The target is bS6c, a protein of the small ribosomal subunit from the alga Phaeocystis. The site is a hydrophobic patch on its β-sheet, together with an exposed strand edge and the neighboring helix and loops.

The target sequence, which may be one domain of the protein: MRKELELYEIILLLDPNLIDNEVNNKIEFYQEFLMGKGSKVMVQNQGRKGLSYAIKKFEAANFIQIVFLGNGKLINLLNSTIRRDERVLRHIVTKLNKTF

The starting binder, a 94-residue minibinder: SDEEKEEKLYLKLMIYVVVNTAKALINGNSSVSMKFPTDPKYNVPAGMSRLGKLISVYNILKDLLKKTPKDDEDYEIVKEAIKKVKAKIKKLKQ

The two are predicted to dock like this:
Amino acid sequence: MRKELELYEIILLLDPNLIDNEVNNKIEFYQEFLMGKGSKVMVQNQGRKGLSYAIKKFEAANFIQIVFLGNGKLINLLNSTIRRDERVLRHIVTKLNKTF
Amino acid sequence: SDEEKEEKLYLKLMIYVVVNTAKALINGNSSVSMKFPTDPKYNVPAGMSRLGKLISVYNILKDLLKKTPKDDEDYEIVKEAIKKVKAKIKKLKQ
Repeated sequence: MRKELELYEIILLLDPNLIDNEVNNKIEFYQEFLMGKGSKVMVQNQGRKGLSYAIKKFEAANFIQIVFLGNGKLINLLNSTIRRDERVLRHIVTKLNKTF
Repeated sequence: SDEEKEEKLYLKLMIYVVVNTAKALINGNSSVSMKFPTDPKYNVPAGMSRLGKLISVYNILKDLLKKTPKDDEDYEIVKEAIKKVKAKIKKLKQ
């Protein structure tokens, strides 16, 4: 049985020392991962931003917003993939029920 | 139908991302970019000037407004974003 699709947002905080090409490669990886699972995806690259407190001794990060259609099964797969990615300092998943 | 629900969710997704990009540009984030693999016409690449990005976002928002039902709560959100982006463009051109 097909699970109901919902709108999700994930914020990825990437290693601030990645150069632009490396950031783009990381974006393409997660974009293609989600699209390969049948998801529709949109990505905002917010650029390099300072952190209120250090994460893994970094005081900045590359902030990537990914908004996609998915379900709990896709979220579990995505979380597992991200946990294996050493360049992702932190990630935050939010279900978007009512927007804005 | 399931297809109609998915298309409605995708429209919501587009509006959410484009409005957030507009807010970031208005607030001075010249580095923001956005990518829509399914709809590359909505891409705003990183190398564009802040003013160029705002103009691109303005045009994208106008297209999204056409696709948004007038009785949808998102309609007013898109209209408000258009007004704010237009005002910012005008200010930056002076």

The binder lays its first helix across the sheet and pairs a short strand with the target's edge strand. Every structure here is computed, and each verdict reflects a prediction about the interface, with no affinity measured. Each mutant is made from the current lead and compared with it, beginning with the starting binder.

What does p.Leu9Arg do? Leu9, on the binder's first helix, rests against the target's Leu5 and Leu69. The result is a predicted loss. Arginine hydrogen-bonds to the backbone of target Leu5 but gives up the leucine's packing, and binder Glu6 also loses touch with that residue. A charged group is probably a poor trade between hydrophobic neighbors.

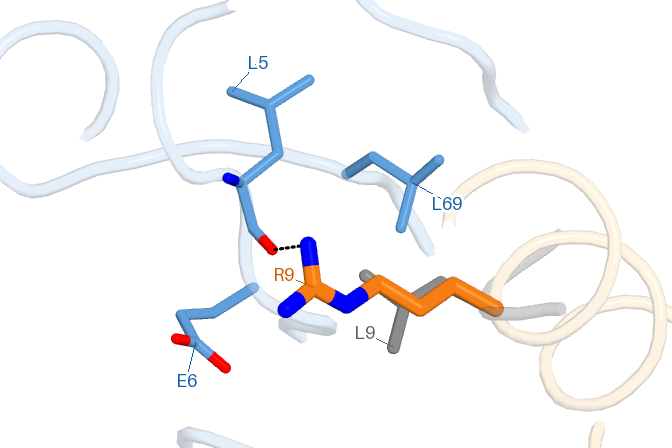
The p.Leu9Arg site near target Leu5 and Leu69, with the old side chain in gray, the new one in orange and target residues in blue. The close-ups each come from a single predicted structure, whose polar contacts are dashed; a bond that most other predictions lack is treated as absent in the text.

How does p.Lys12Ala/p.Leu13Phe fare? On the same helix, Lys12 only grazes the target's Leu7 and Thr99, while Leu13 nestles among its Leu7, Met42, Val67, Phe68 and Leu69. This mutant brings a large predicted loss. Ala12 has no lasting contact, Phe13 no longer reaches target Phe68 or Leu69, and binder Tyr16 stops packing against target Glu9. A rigid ring may fit this hollow badly, though the two replacements cannot be judged separately.

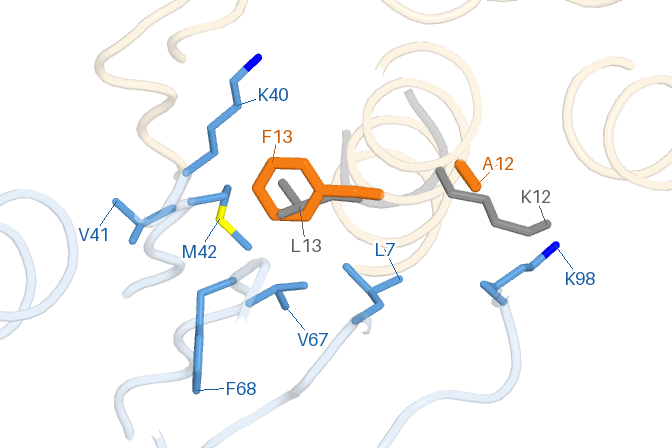
The p.Lys12Ala/p.Leu13Phe sites, with target residues including Leu7, Met42, Val67 and Phe68.

What about p.Leu9Gly, which removes the side chain lying against target Leu5 and Leu69? It is predicted to be deleterious. Glycine only brushes target Leu69 and Phe100. Binder Leu13 loses target Leu69, and binder Ile15 and Tyr16 lose target Phe100. New contacts from binder Lys5 to target Phe100 and from binder Asp74 to target Lys98 apparently do not compensate. Leu9 may help seat the whole helix, and glycine also tends to destabilize helices.

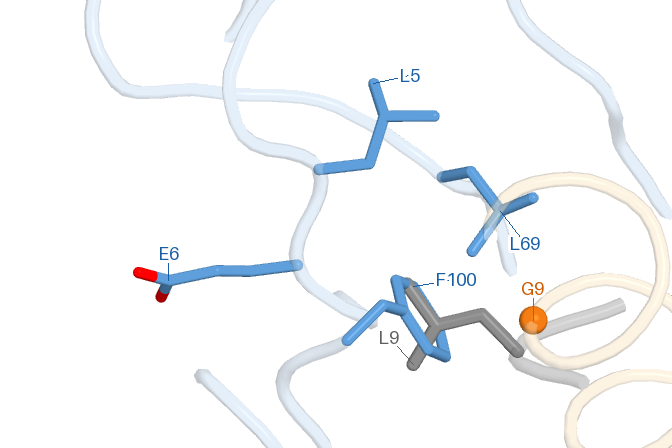
The p.Leu9Gly site, with target Leu5, Leu69 and Phe100.

What follows from p.Glu6Arg? Glu6 sits early in the first helix, against the target's Leu5. Reversing its charge gives a predicted loss. Arginine turns to target Leu69 and hydrogen-bonds to the backbone of target Gly38. These contacts do not explain the drop, although a positive charge may be unwelcome near the target's Lys40.

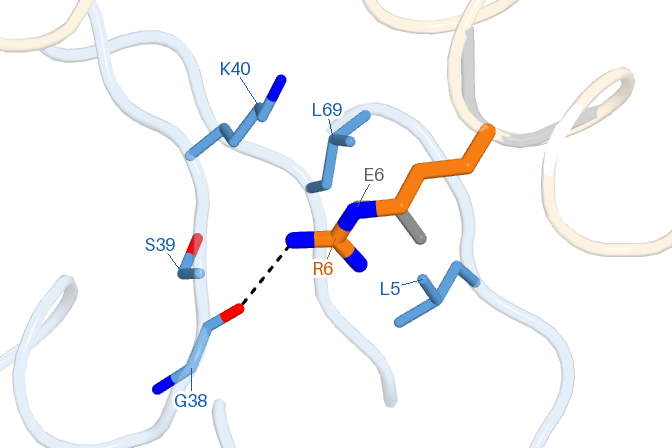
The p.Glu6Arg site, with target Leu5, Gly38, Lys40 and Leu69.

Where does p.Asp2Trp/p.Pro37Leu lead? Asp2, at the start of the helix, has a glancing contact with target Arg2. Pro37, in the loop after the binder's strand, lies against target Gln31, Met35 and Val41. The pair is predicted to be deleterious. Trp2 leans on target Arg2, and Leu37 trades target Val41 for Glu32. Losing proline's rigidity could loosen the loop, but either replacement might be responsible.

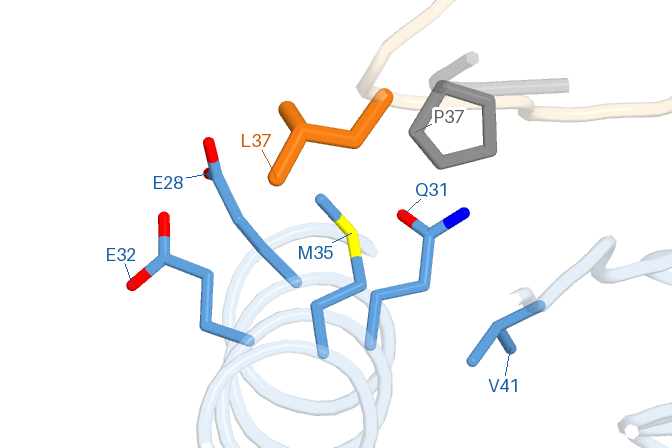
The p.Pro37Leu site, with target Gln31, Glu32, Met35 and Val41.

What happens with p.Asn20Ser? Asn20, farther along the first helix, makes only faint contact with target Gln44 and Gln65. The mutant shows a predicted gain and becomes the current lead. Serine hydrogen-bonds to target Gln44, and binder Phe36 picks up target Val41. The shorter side chain seems to put its polar group at a better distance from the glutamine.

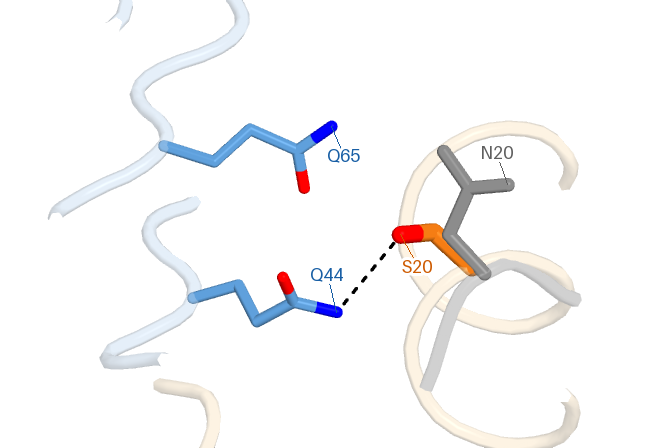
The p.Asn20Ser site, with target Gln44 and Gln65.

How about p.Tyr10Phe/p.Ser31Asp? Tyr10, on the first helix, lies along target Lys40. Ser31, in the loop before the binder's strand, skims target Asn45, Gln46 and Gly47. Together the replacements are predicted to be neutral, so the current lead stays. Phe10 keeps the lysine contact and Asp31 just brushes target Asn45, while binder Lys12 and Met14 settle against target Leu7 and Met42, respectively. The tyrosine hydroxyl appears to matter little.

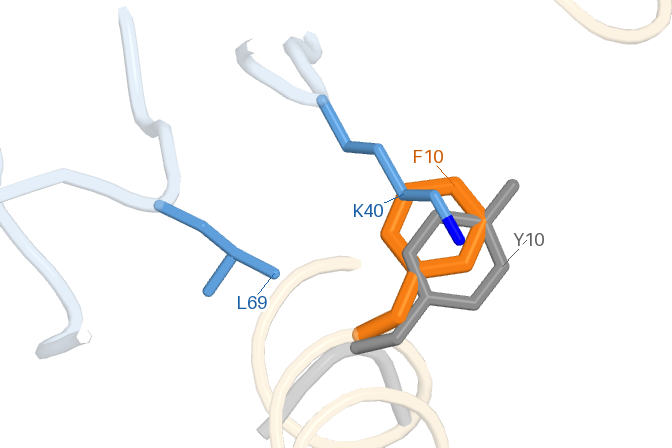
The p.Tyr10Phe site, with target Lys40 and Leu69.

What comes of p.Ser31Tyr/p.Ser33Val? Ser31 lightly touches target Asn45 through Gly47, and Ser33, in the binder's strand, pairs backbone to backbone with target Asn45. The outcome is a predicted loss. Val33 preserves the pairing, Tyr31 hardly meets the target, and binder Phe36 lets go of target Val41. The added bulk finds no new partner, but the contacts offer no clear cause.

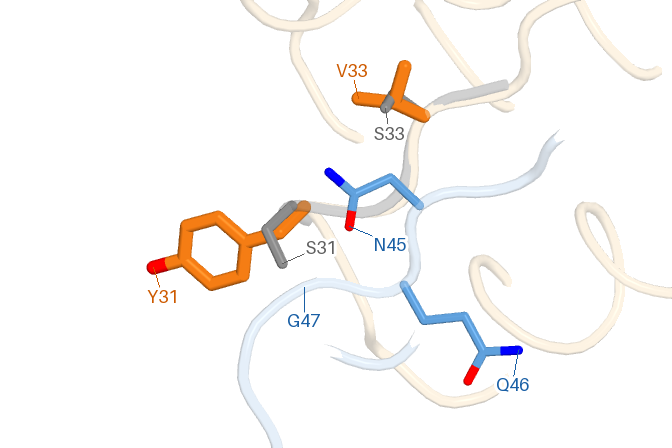
The p.Ser31Tyr/p.Ser33Val sites, with target Asn45, Gln46 and Gly47.

And p.Ala24Leu/p.Thr38Asp? Ala24, late in the first helix, has no persistent target contact, and the loop residue Thr38 only grazes target Met35. This combination is predicted to be beneficial, and both replacements are carried forward. Leu24 reaches target Gln46, and Asp38 lightly touches target Met35, Lys40 and Val41. Elsewhere, binder Leu9 gains target Leu7, and binder Tyr10 and Met14 meet target Met42, while binder Met34 and Phe36 lose some packing. A longer hydrophobic side chain and an acid near a lysine are both plausible contributors.

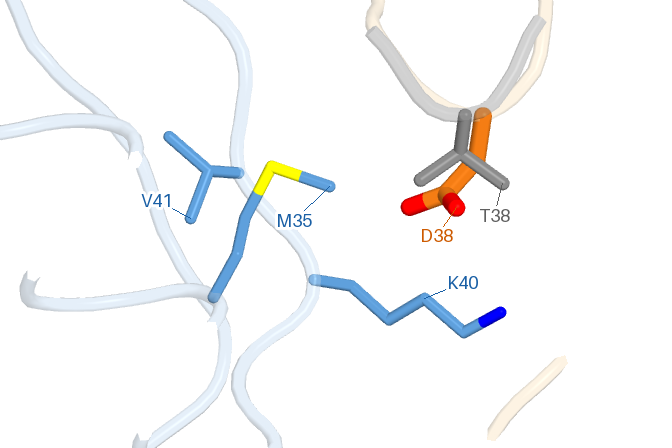
The p.Thr38Asp site, with target Met35, Lys40 and Val41.

What is the effect of p.Glu73Met? Glu73, on the binder's third helix, holds no stable contact with the target. The prediction is essentially unchanged, and the replacement is not kept. Methionine finds no partner either, although binder Leu9 gains a contact with target Lys98. This position probably lies too far toward the rim to matter much.

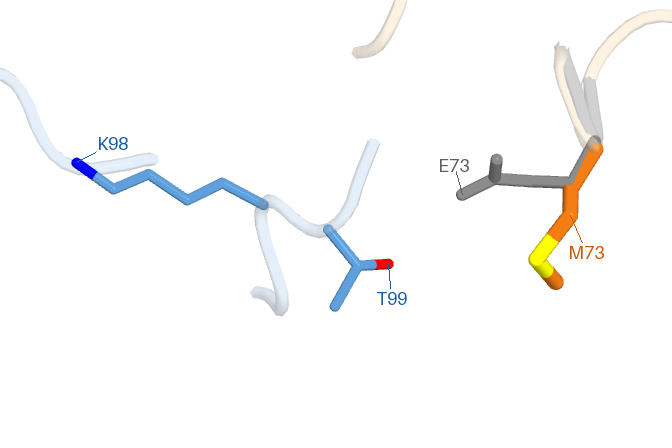
The p.Glu73Met site, with target Lys98 and Thr99.

How does p.Tyr10Phe/p.Asn43Tyr compare? Tyr10 now rests on target Lys40 and Met42, while the loop residue Asn43 has no regular target partner. The mutant is predicted to be neutral and is set aside. Phe10 retains only the lysine, and Tyr43 stays clear of the target. Binder Met34 gains target Met42 and Gln44, and binder Phe36 regains target Val41. Again, the hydroxyl at position 10 looks dispensable.

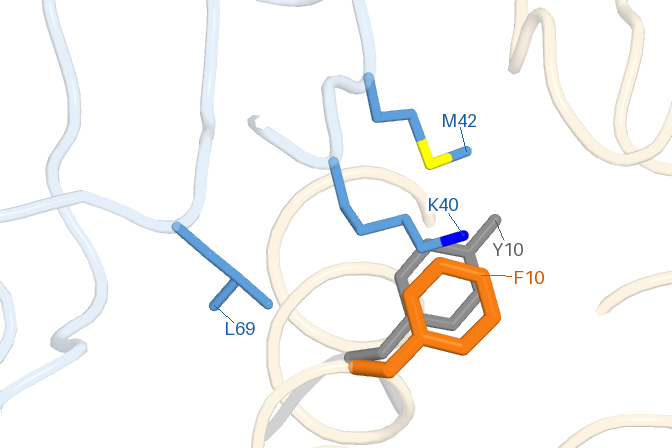
The p.Tyr10Phe site, with target Lys40, Met42 and Leu69.

What if p.Tyr10Glu puts an acid in place of the ring that touches target Lys40 and Met42? The result is a predicted gain, making this the current lead. Glu10 only brushes target Lys40 and Leu69, and binder Leu9 loses target Leu7. Binder Met34 and Phe36 gain the same contacts as in the preceding neutral mutant, so these alone are an unlikely explanation. Longer-range attraction to the lysine may help, though Glu10 forms no salt bridge.

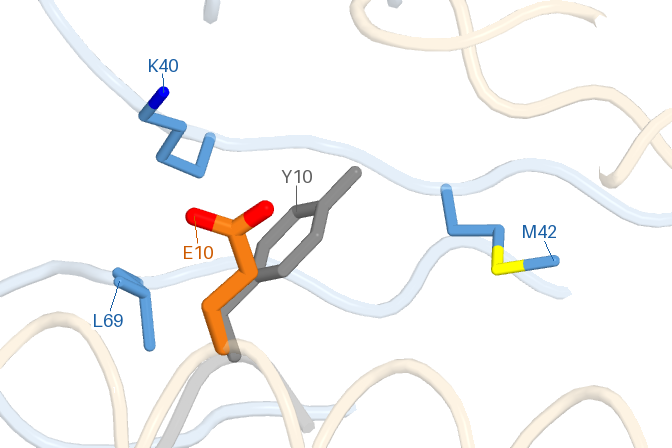
The p.Tyr10Glu site, with target Lys40, Met42 and Leu69.

What does p.Leu9Phe/p.Asn29Thr bring? Leu9 still lies against target Leu5 and Leu69, and the loop residue Asn29 hydrogen-bonds to the backbone of target Gln46. A large predicted loss follows. Phe9 trades target Leu5 for Leu7, and Thr29 loses the hydrogen bond, although binder Ser31 now bonds to that backbone. Binder Met34 and Phe36 lose packing along the target's edge strand. Disturbing both ends of the interface may be costly, but this mutant alone cannot apportion the damage.

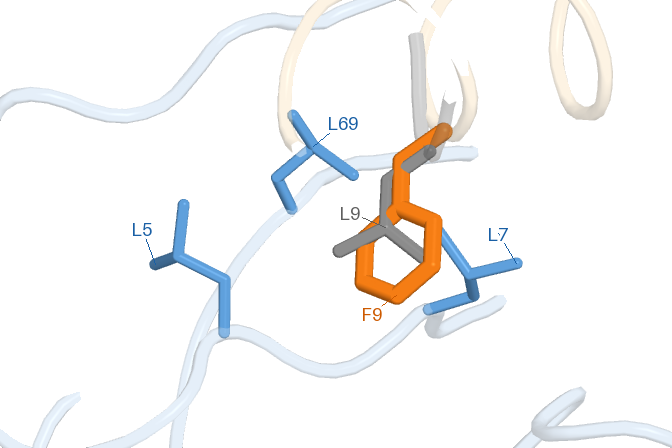
The p.Leu9Phe site, with target Leu5, Leu7 and Leu69.

Where does p.Asp38Phe leave things? In the current lead, Asp38 forms a salt bridge with target Lys40. The replacement is predicted to be deleterious. Phenylalanine spreads over target Lys40, Val41 and Met42, while binder Met34 loses target Met42 and binder Phe36 loses target Val41. The charge pair seems to be worth more than the ring's extra surface.

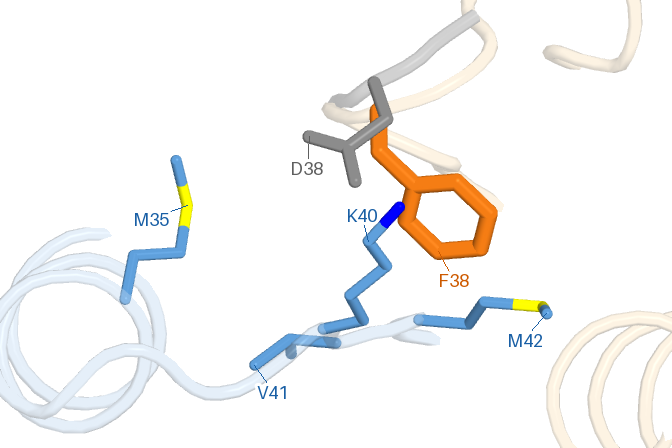
The p.Asp38Phe site, with target Met35, Lys40, Val41 and Met42.

What about p.Val32Asn? Val32, just before the binder's strand, sits against target Gln44 and Gln46. This one is predicted to be neutral, leaving the current lead in place. Asparagine hydrogen-bonds to target Gln44 and stays against Gln46. Binder Ser20 gains a hydrogen bond to target Gln65, and binder Thr21 replaces Met34 in packing against target Gln44. Glutamines offer both polar tips and nonpolar stems, which may be why either residue serves.

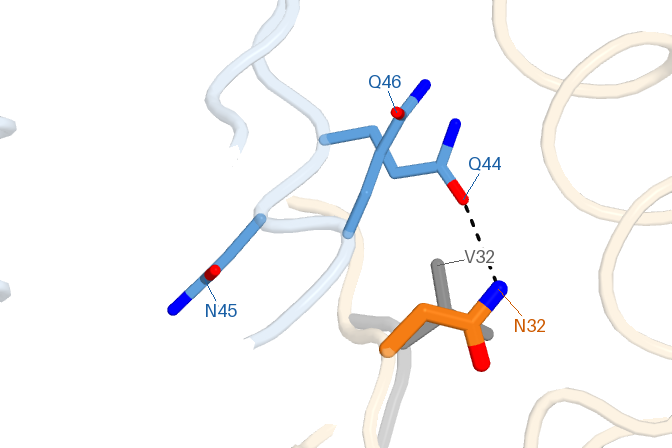
The p.Val32Asn site, with target Gln44, Asn45 and Gln46.

How does p.Leu9Phe behave alone, replacing the leucine beside target Leu5 and Leu69? It gives a predicted loss, smaller than when paired with p.Asn29Thr, which suggests that the threonine carries its own cost. The ring again shifts from target Leu5 to Leu7. Binder Val17 and Met34 lose target Met42, and Met34 also loses target Gln44. Since arginine and glycine also fare worse here, the position seems to need leucine's size as well as its hydrophobicity.

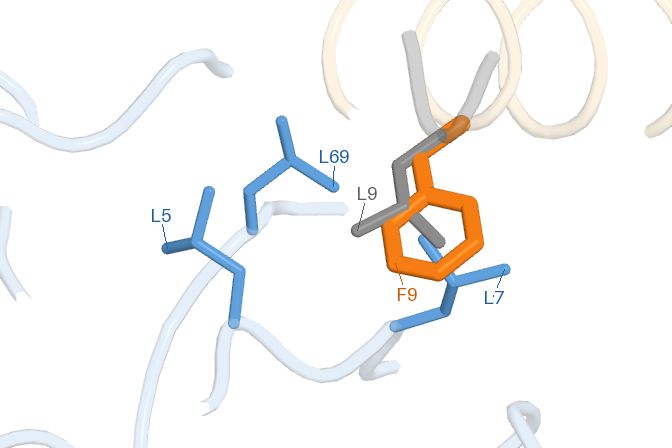
The p.Leu9Phe site, with target Leu5, Leu7 and Leu69.

The best design overall is p.Tyr10Glu/p.Asn20Ser/p.Ala24Leu/p.Thr38Asp, a large predicted gain over the start with a confidently modelled interface.

Its sequence: SDEEKEEKLELKLMIYVVVSTAKLLINGNSSVSMKFPDDPKYNVPAGMSRLGKLISVYNILKDLLKKTPKDDEDYEIVKEAIKKVKAKIKKLKQ

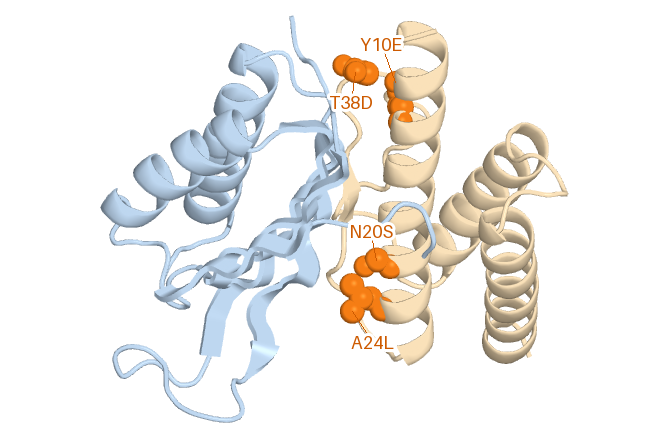
The final complex, with the target in pale blue, the binder in pale orange and the side chains that differ from the start as orange spheres.

The predictions favor a binder that covers the target's Leu5, Leu7, Met42, Val67 and Leu69 with medium-sized aliphatic side chains, especially Leu9 and Leu13, supported by Met14 and Val17. Binder Tyr16 adds a hydrogen bond to target Glu9 and rests against target Leu96 and Phe100.

Along the target's edge strand, the preferred model keeps the backbone pairing of binder Ser33 and Lys35 with target Asn45 and Val43, plus the salt bridge from binder Lys35 to target Glu28. Binder Met34, Phe36 and Pro37 supply packing beside them. Small hydroxyl side chains at binder positions 20 and 21 suit target Gln44, while binder Leu24 and Asn29 engage target Gln46. Near target Lys40, acids are favored at binder positions 10 and 38.

The predictions argue against arginine at binder position 6, glycine, arginine or phenylalanine at 9, and phenylalanine at 38. More tentatively, because the evidence comes from paired replacements, they discourage a ring at 13, added bulk at 31 and 33, and giving up Asn29 or Pro37.